Scientist: What surface does this nanobody cover on its target, a bacterial ABM domain-containing protein?

The target sequence is: MSNEDLVFYVKLHVKPERVDEWREAVTEIIEKMSREDSFVSCQLHRDAQDPNLFTLYERWREPSVEVFLQRQAKPYREAYEARLPELLQRPREPAVLVPLGEWHRRD

The starting nanobody is: QLQLVESGGGLVQAGGSMRLSCAASGSIITDLMGWHRQAPGKQRELVAAILGDRINYDDSVKGRFTISRDNTKNTVYLQMNSLKVEDTAVYYCARVKLSNLFKKYWGQGTQVTVSS

In silico complex, binder last:
Amino acid sequence: MSNEDLVFYVKLHVKPERVDEWREAVTEIIEKMSREDSFVSCQLHRDAQDPNLFTLYERWREPSVEVFLQRQAKPYREAYEARLPELLQRPREPAVLVPLGEWHRRD
Amino acid sequence: QLQLVESGGGLVQAGGSMRLSCAASGSIITDLMGWHRQAPGKQRELVAAILGDRINYDDSVKGRFTISRDNTKNTVYLQMNSLKVEDTAVYYCARVKLSNLFKKYWGQGTQVTVSS
């Protein structure tokens, strides 16, 4: 993990009746994002207690949010971004995180 | 509508300094704020951006320009030192809310002209 990776932590409160639709849409967009040269990883989780609360932990090899926005304003995002408000209970809650360290099991 | 008003532009000699201001309506504490510029016949390009304590500069201005903000006045500044003729452009303030990253709000722009 690069200390200069751009890291997003995104909370999404999905409408109960739209969870399957959102799961399909977000999986499709993540698969497209995963082919980008600067993509590092994306982890999707559901909250263990709230079946409608989901989180994304995204890592990108981009120097800043502004450069990310410029480089990743791809046409394939347009449909997802247009649909997202109707799938969510409220606007998504992103945060930009600063990498401070990463530890993995050692042999 | 979120409003952004730039000020501080004008004519300056090469090697000189100038400070731009961008007054925003409403709190900017959680927003991505930035400066872009557009020279005649060119596309608008990023100059500097600030989000929280993270700052990014275009390589062409590193060490010469400083972005800063005053959250009590909801104002973002661009201090421009060691100005070059190639810095001549219309400078635009930009605002992005993180809840809708792909929608930018722009000011009207302020002209900066650097003479040799």

Colleague: It covers a helical face and the neighbouring strand and loops, where hydrophobic side chains lie among charged ones. All structures and binding effects here are computed, not measured. Numbering runs sequentially along each chain, without an antibody scheme.

Scientist: What does S99->I do in the binder's CDR3 loop?

Colleague: Predicted affinity stays about level. Serine only grazes target P91, R92 and P94, whereas isoleucine rests against P91 and makes a backbone hydrogen bond to R92. Binder F102 loses contact with target E81, which may offset those gains. Serine stays.

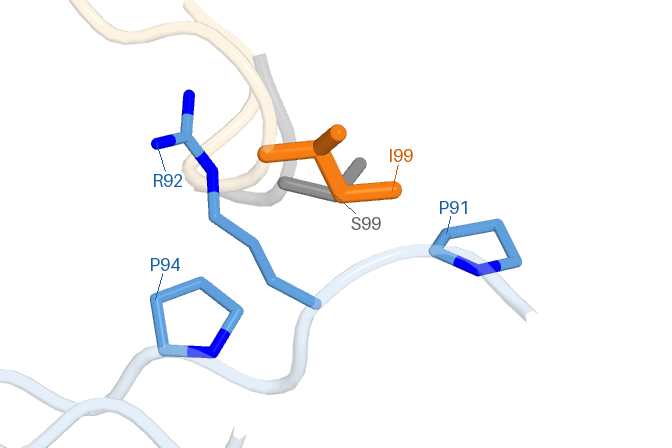
Binder swap S99->I beside target P91, R92 and P94, with the old side chain gray, the new one orange and target residues blue. Each close-up shows one of several predicted models, with close polar atoms joined by dashes; the discussion ignores those that don't recur across predictions.

Scientist: How about R54->K in CDR2 with L98->D in CDR3?

Colleague: Predicted affinity falls, and neither is kept. Binder R54 lightly touched the target around V96 and V98, while L98 sat against target P94. The variant cannot be placed reliably. Putting a charge at a hydrophobic contact is a plausible cause, though the swaps are not separated.

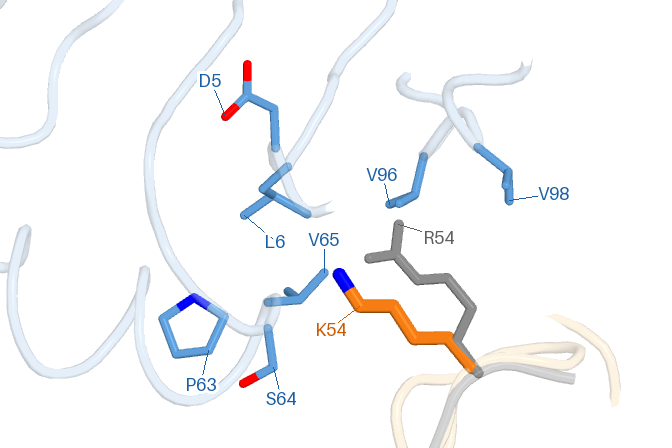
R54->K, overlaid on the earlier design's pose, near target D5, L6, P63, V96 and V98.

Scientist: And L98->I with F102->Y, both in CDR3?

Colleague: This pair lowers predicted affinity and is dropped. Binder L98 met target P94, and F102 lay among target L69, A73, R77 and E81. With the variant's pose uncertain, I can only suggest that isoleucine's earlier branch or tyrosine's added hydroxyl fits poorly.

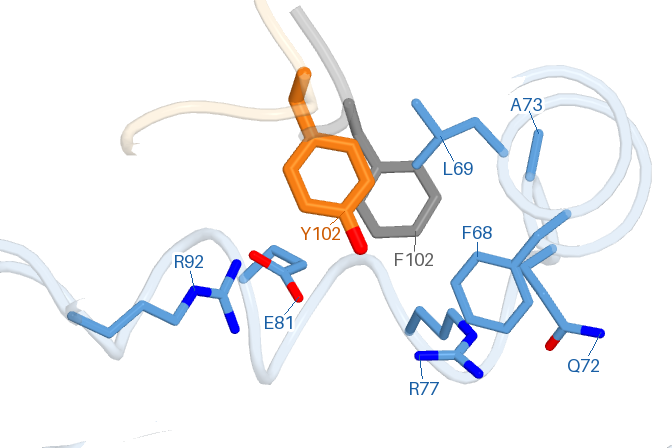
F102->Y among target L69, A73, R77 and E81.

Scientist: What happens with N56->H in CDR2 and L98->M?

Colleague: Predicted affinity rises, making this the best design so far. Histidine keeps asparagine's contact with target S64 and also reaches V67, while methionine takes over leucine's contact with target P94. The broader ring or the more flexible chain could be responsible, and both carry forward.

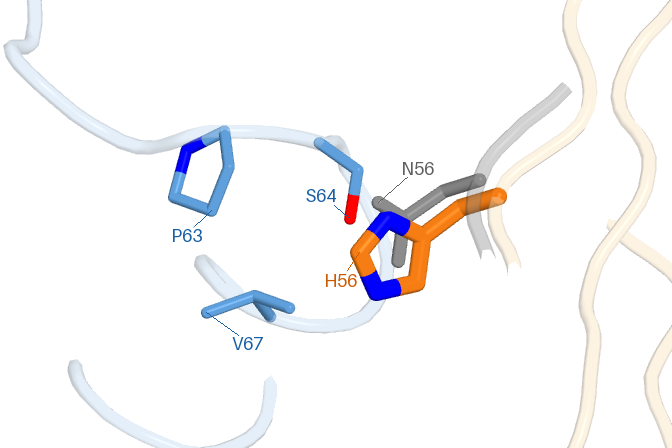
N56->H beside target P63, S64 and V67.

Scientist: On that background, what does L101->P do in CDR3?

Colleague: It raises predicted affinity, so proline is kept. In this background leucine only skims target F8, L69 and R92. Proline settles against L69, and binder M98 gains contact with target V65. Because proline restricts the backbone, it may hold the loop in a shape that suits the helix.

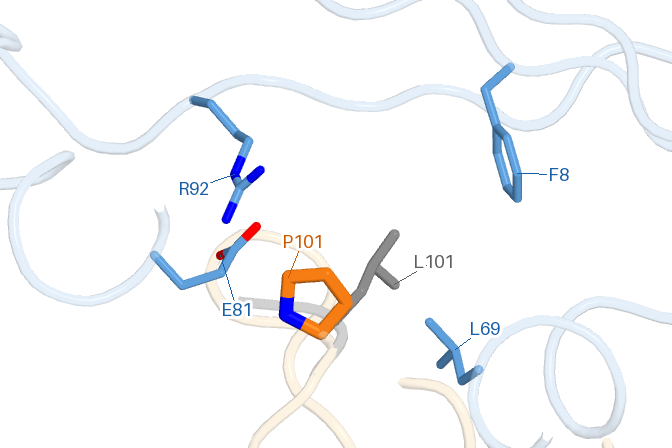
L101->P with target F8, L69, E81 and R92.

Scientist: What about R54->L in CDR2?

Colleague: Predicted affinity goes up, and this becomes the best design so far. Arginine by now leans on target V96, and leucine does too, while binder H56 gains contact with target P63. Leucine probably suits the valine because it covers it without bringing a charge along.

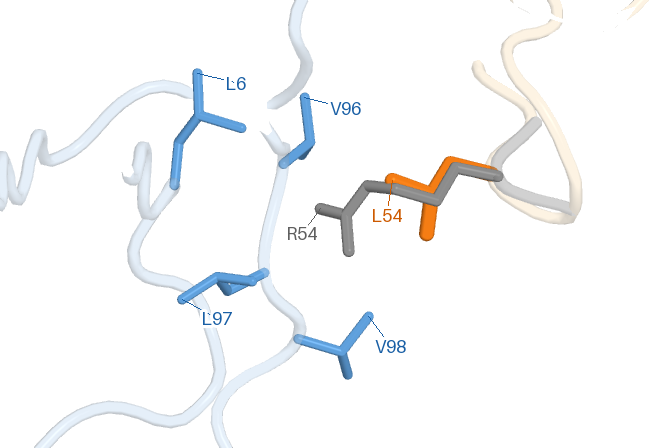
R54->L near target L6, V96, L97 and V98.

Scientist: Suppose H56->E is combined with K104->Y in CDR3?

Colleague: Predicted affinity hardly moves, so neither is adopted. Glutamate trades histidine's contacts with target P63, S64 and V67 for a hydrogen bond to S64. Tyrosine replaces lysine's salt bridge to target E66 with a hydrogen bond and close contact. Binder L32 also loses target V65 and E66, and binder H36 loses its hydrogen bond to E66. Gains and losses may cancel.

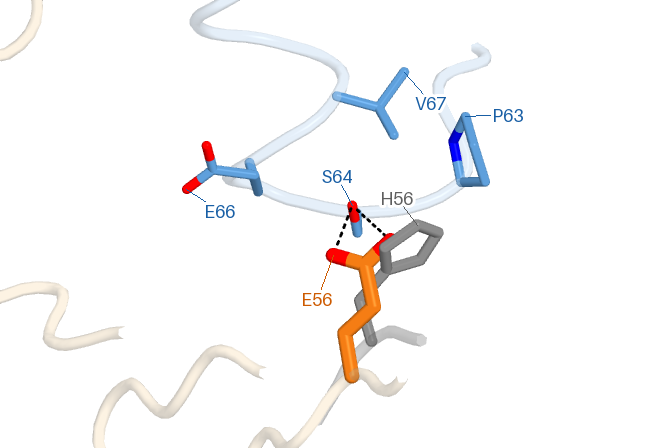
H56->E beside target P63, S64, E66 and V67.

Scientist: How does L51->H in CDR2 fare with F102->E?

Colleague: Predicted affinity is about the same, and the pair is not kept. Binder L51 covered target V65 and V96, and F102 touched target L69, Q72, A73, R77 and E81. Now histidine merely brushes L69 and E81, and glutamate has no consistent partner. The nanobody adopts a different pose, so this says little about whether the original pose can spare those side chains.

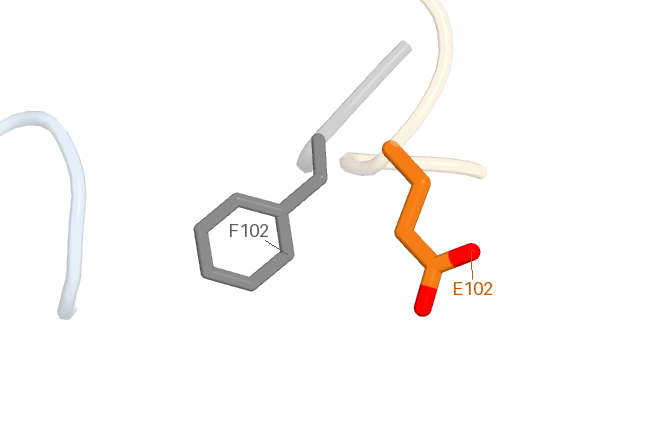
F102->E, with the old binder overlaid on the new pose and no target residue near enough to draw.

Scientist: What does S99->D give?

Colleague: No real change in predicted affinity. Serine in this background already makes the backbone hydrogen bond to target R92. Aspartate retains it and adds contact with target P91 and R92, but binder L54 comes away from target V96. Serine remains.

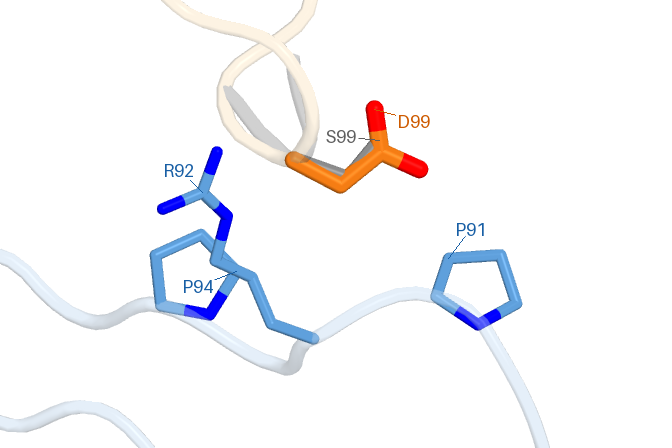
S99->D beside target P91, R92 and P94.

Scientist: And L32->D in CDR1 together with P101->M?

Colleague: Predicted affinity falls sharply, and both are discarded. Binder L32 lay against target V65 and E66, and P101 against target L69, but the variant has no dependable pose. Aspartate could repel E66, and methionine gives up proline's constraint, so either might contribute.

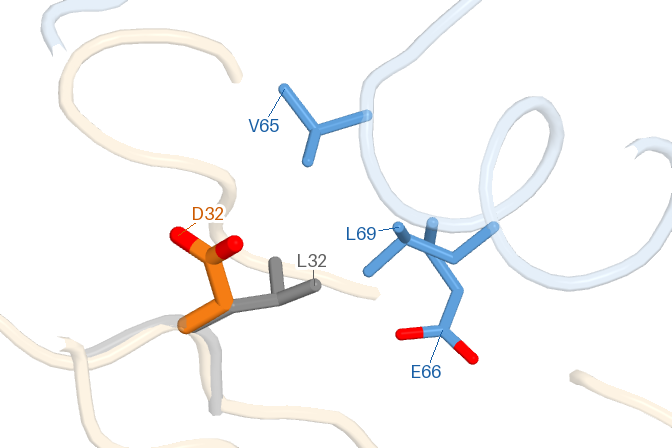
L32->D, overlaid on the earlier design's pose, near target V65, E66 and L69.

Scientist: What about L32->R with L51->G?

Colleague: There is a large fall in predicted affinity, so both leucines stay. Each touched target V65, with L32 also reaching target E66 and L51 target V96. No trustworthy placement emerges for the variant. Arginine could in principle pair with E66, but stripping two hydrophobic side chains from around V65 probably costs more.

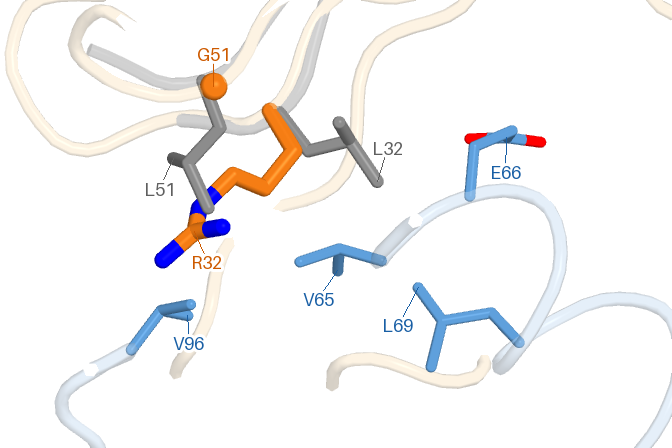
L32->R and L51->G, overlaid on the earlier design's pose, near target V65, E66, L69 and V96.

Scientist: How does S99->E compare?

Colleague: Predicted affinity is essentially unchanged, and serine is retained. Glutamate keeps the backbone hydrogen bond to target R92 and adds contact with P91, while binder H56 loses target P63. A bond made through the backbone may explain why isoleucine, aspartate and glutamate all make so little difference here.

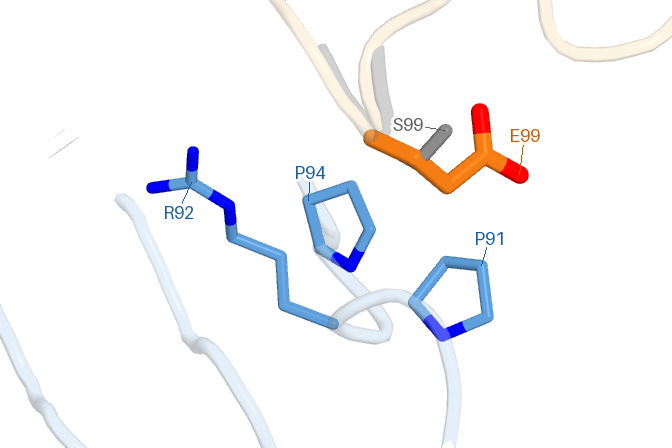
S99->E beside target P91, R92 and P94.

Scientist: What comes of H56->E with K97->D in CDR3?

Colleague: Predicted affinity rises, and both enter the best design so far. Where histidine touched target P63, S64 and V67, glutamate concentrates on S64, resting against it and forming a hydrogen bond. Binder position 97 has no stable target contact before or after. Elsewhere, binder S99 gains contact with target R92, while binder L32 loses target V65 and binder A49 loses target E66. A carboxylate is a good partner for serine, and D97 might act through loop shape or overall charge, but H56->E gave no net gain alongside K104->Y, and neither swap is isolated.

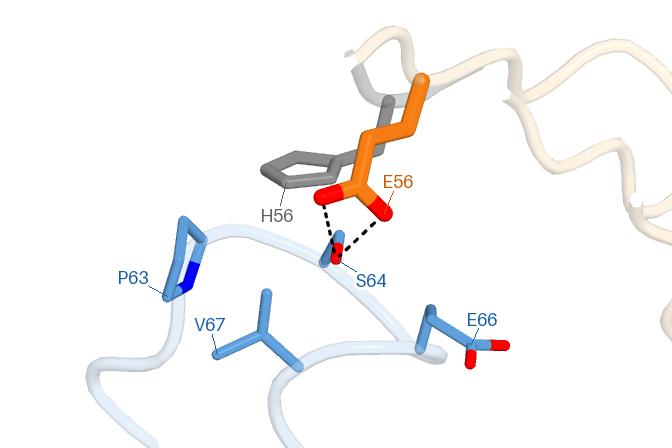
H56->E with target P63, S64, E66 and V67.

Scientist: What does N100->D do in CDR3?

Colleague: It leaves predicted affinity about where it was. Asparagine only just reaches target R92, and aspartate ends up near the like charge of target E81. Any repulsion appears small or compensated, and asparagine stays.

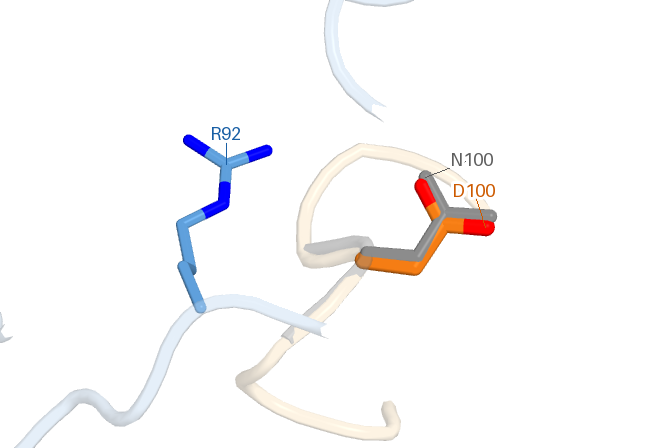
N100->D near target R92.

Scientist: And F102->P?

Colleague: Predicted affinity drops steeply, so phenylalanine is kept. Its ring spanned target L69, Q72, A73, R77 and E81, and the proline variant cannot be positioned with confidence. Proline is likely too small to cover that patch, and it may also bend the loop unfavorably.

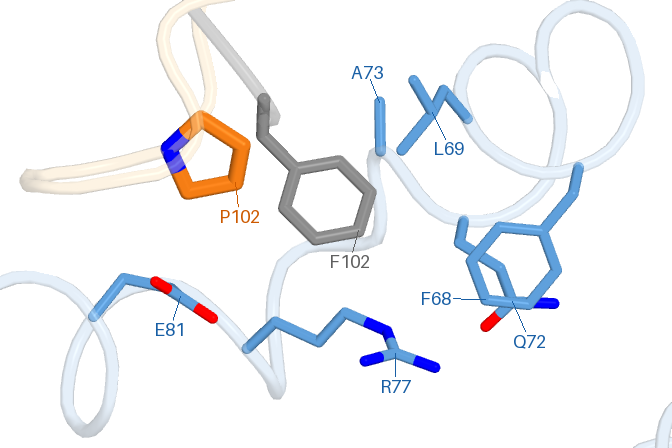
F102->P among target F68, L69, Q72, A73, R77 and E81.

Scientist: What is the effect of M98->E?

Colleague: Predicted affinity falls a long way, and methionine stays. It touched both target V65 and P94, whereas glutamate keeps only P94. Binder S99 loses its hydrogen bond and contact with target R92, and binder P101 leaves target L69, although F102 gains target F68. A charge in this hydrophobic spot seems to unsettle the adjoining stretch of CDR3.

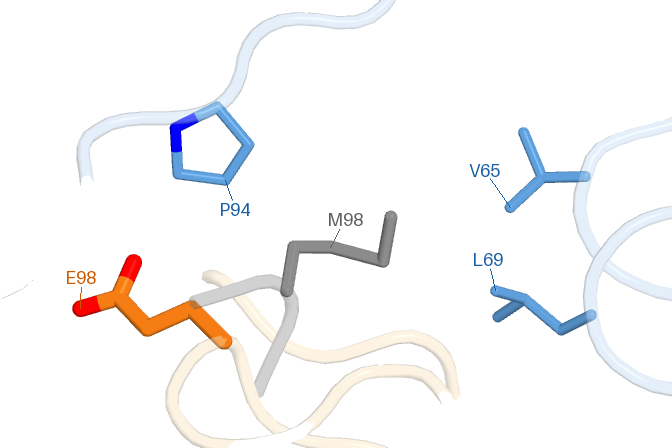
M98->E near target V65, L69 and P94.

Scientist: How about E56->D with V96->Y in the binder's CDR3?

Colleague: Predicted affinity is far lower, and neither is retained. Aspartate keeps glutamate's hydrogen bond and contact with target S64. Tyrosine keeps valine's contact with target L69 and adds a hydrogen bond and contact with E66. Binder L32 regains target V65, while S99 loses some contact with target R92. These contacts do not explain so large a fall.

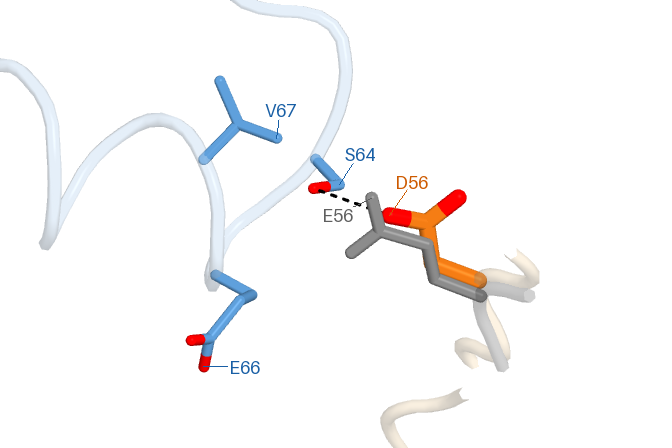
E56->D beside target S64, E66 and V67.

Scientist: Which design is best overall?

Colleague: The one carrying R54->L, N56->E, K97->D, L98->M and L101->P relative to the start. Its predicted affinity is far higher than the starting nanobody's, and its interface is modelled with confidence.

Its sequence is: QLQLVESGGGLVQAGGSMRLSCAASGSIITDLMGWHRQAPGKQRELVAAILGDLIEYDDSVKGRFTISRDNTKNTVYLQMNSLKVEDTAVYYCARVDMSNPFKKYWGQGTQVTVSS

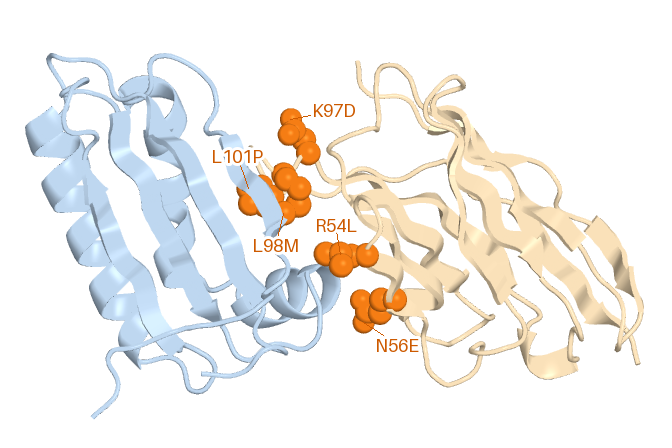
The whole final complex, with the target pale blue, the binder pale orange and side chains that differ from the start as orange spheres.

Scientist: So what does this target want from a binder?

Colleague: The predictions favor hydrophobic cover over target V65, L69, P94 and V96. Binder L51 and L54 cover target V96, L51 also meets V65, and a flexible, nonpolar M98 bridges V65 and P94. Compact binder V96 and P101 sit against target L69, while the aromatic ring of F102 spreads from there to target R77 and E81.

Polar partners complete the interface. Target E66 takes a salt bridge from binder K104 and a hydrogen bond from framework H36, with framework L46 alongside. Binder E56 hydrogen-bonds to target S64, and binder position 99 makes a backbone bond to target R92 while tolerating varied side chains.

The predictions most clearly disfavor a negative charge at binder position 98 and proline at 102. With less certainty, because the swaps came in pairs, they also argue against a charge at binder position 32, glycine at 51, methionine at 101 and a bulky tyrosine at 96, even when it adds contacts.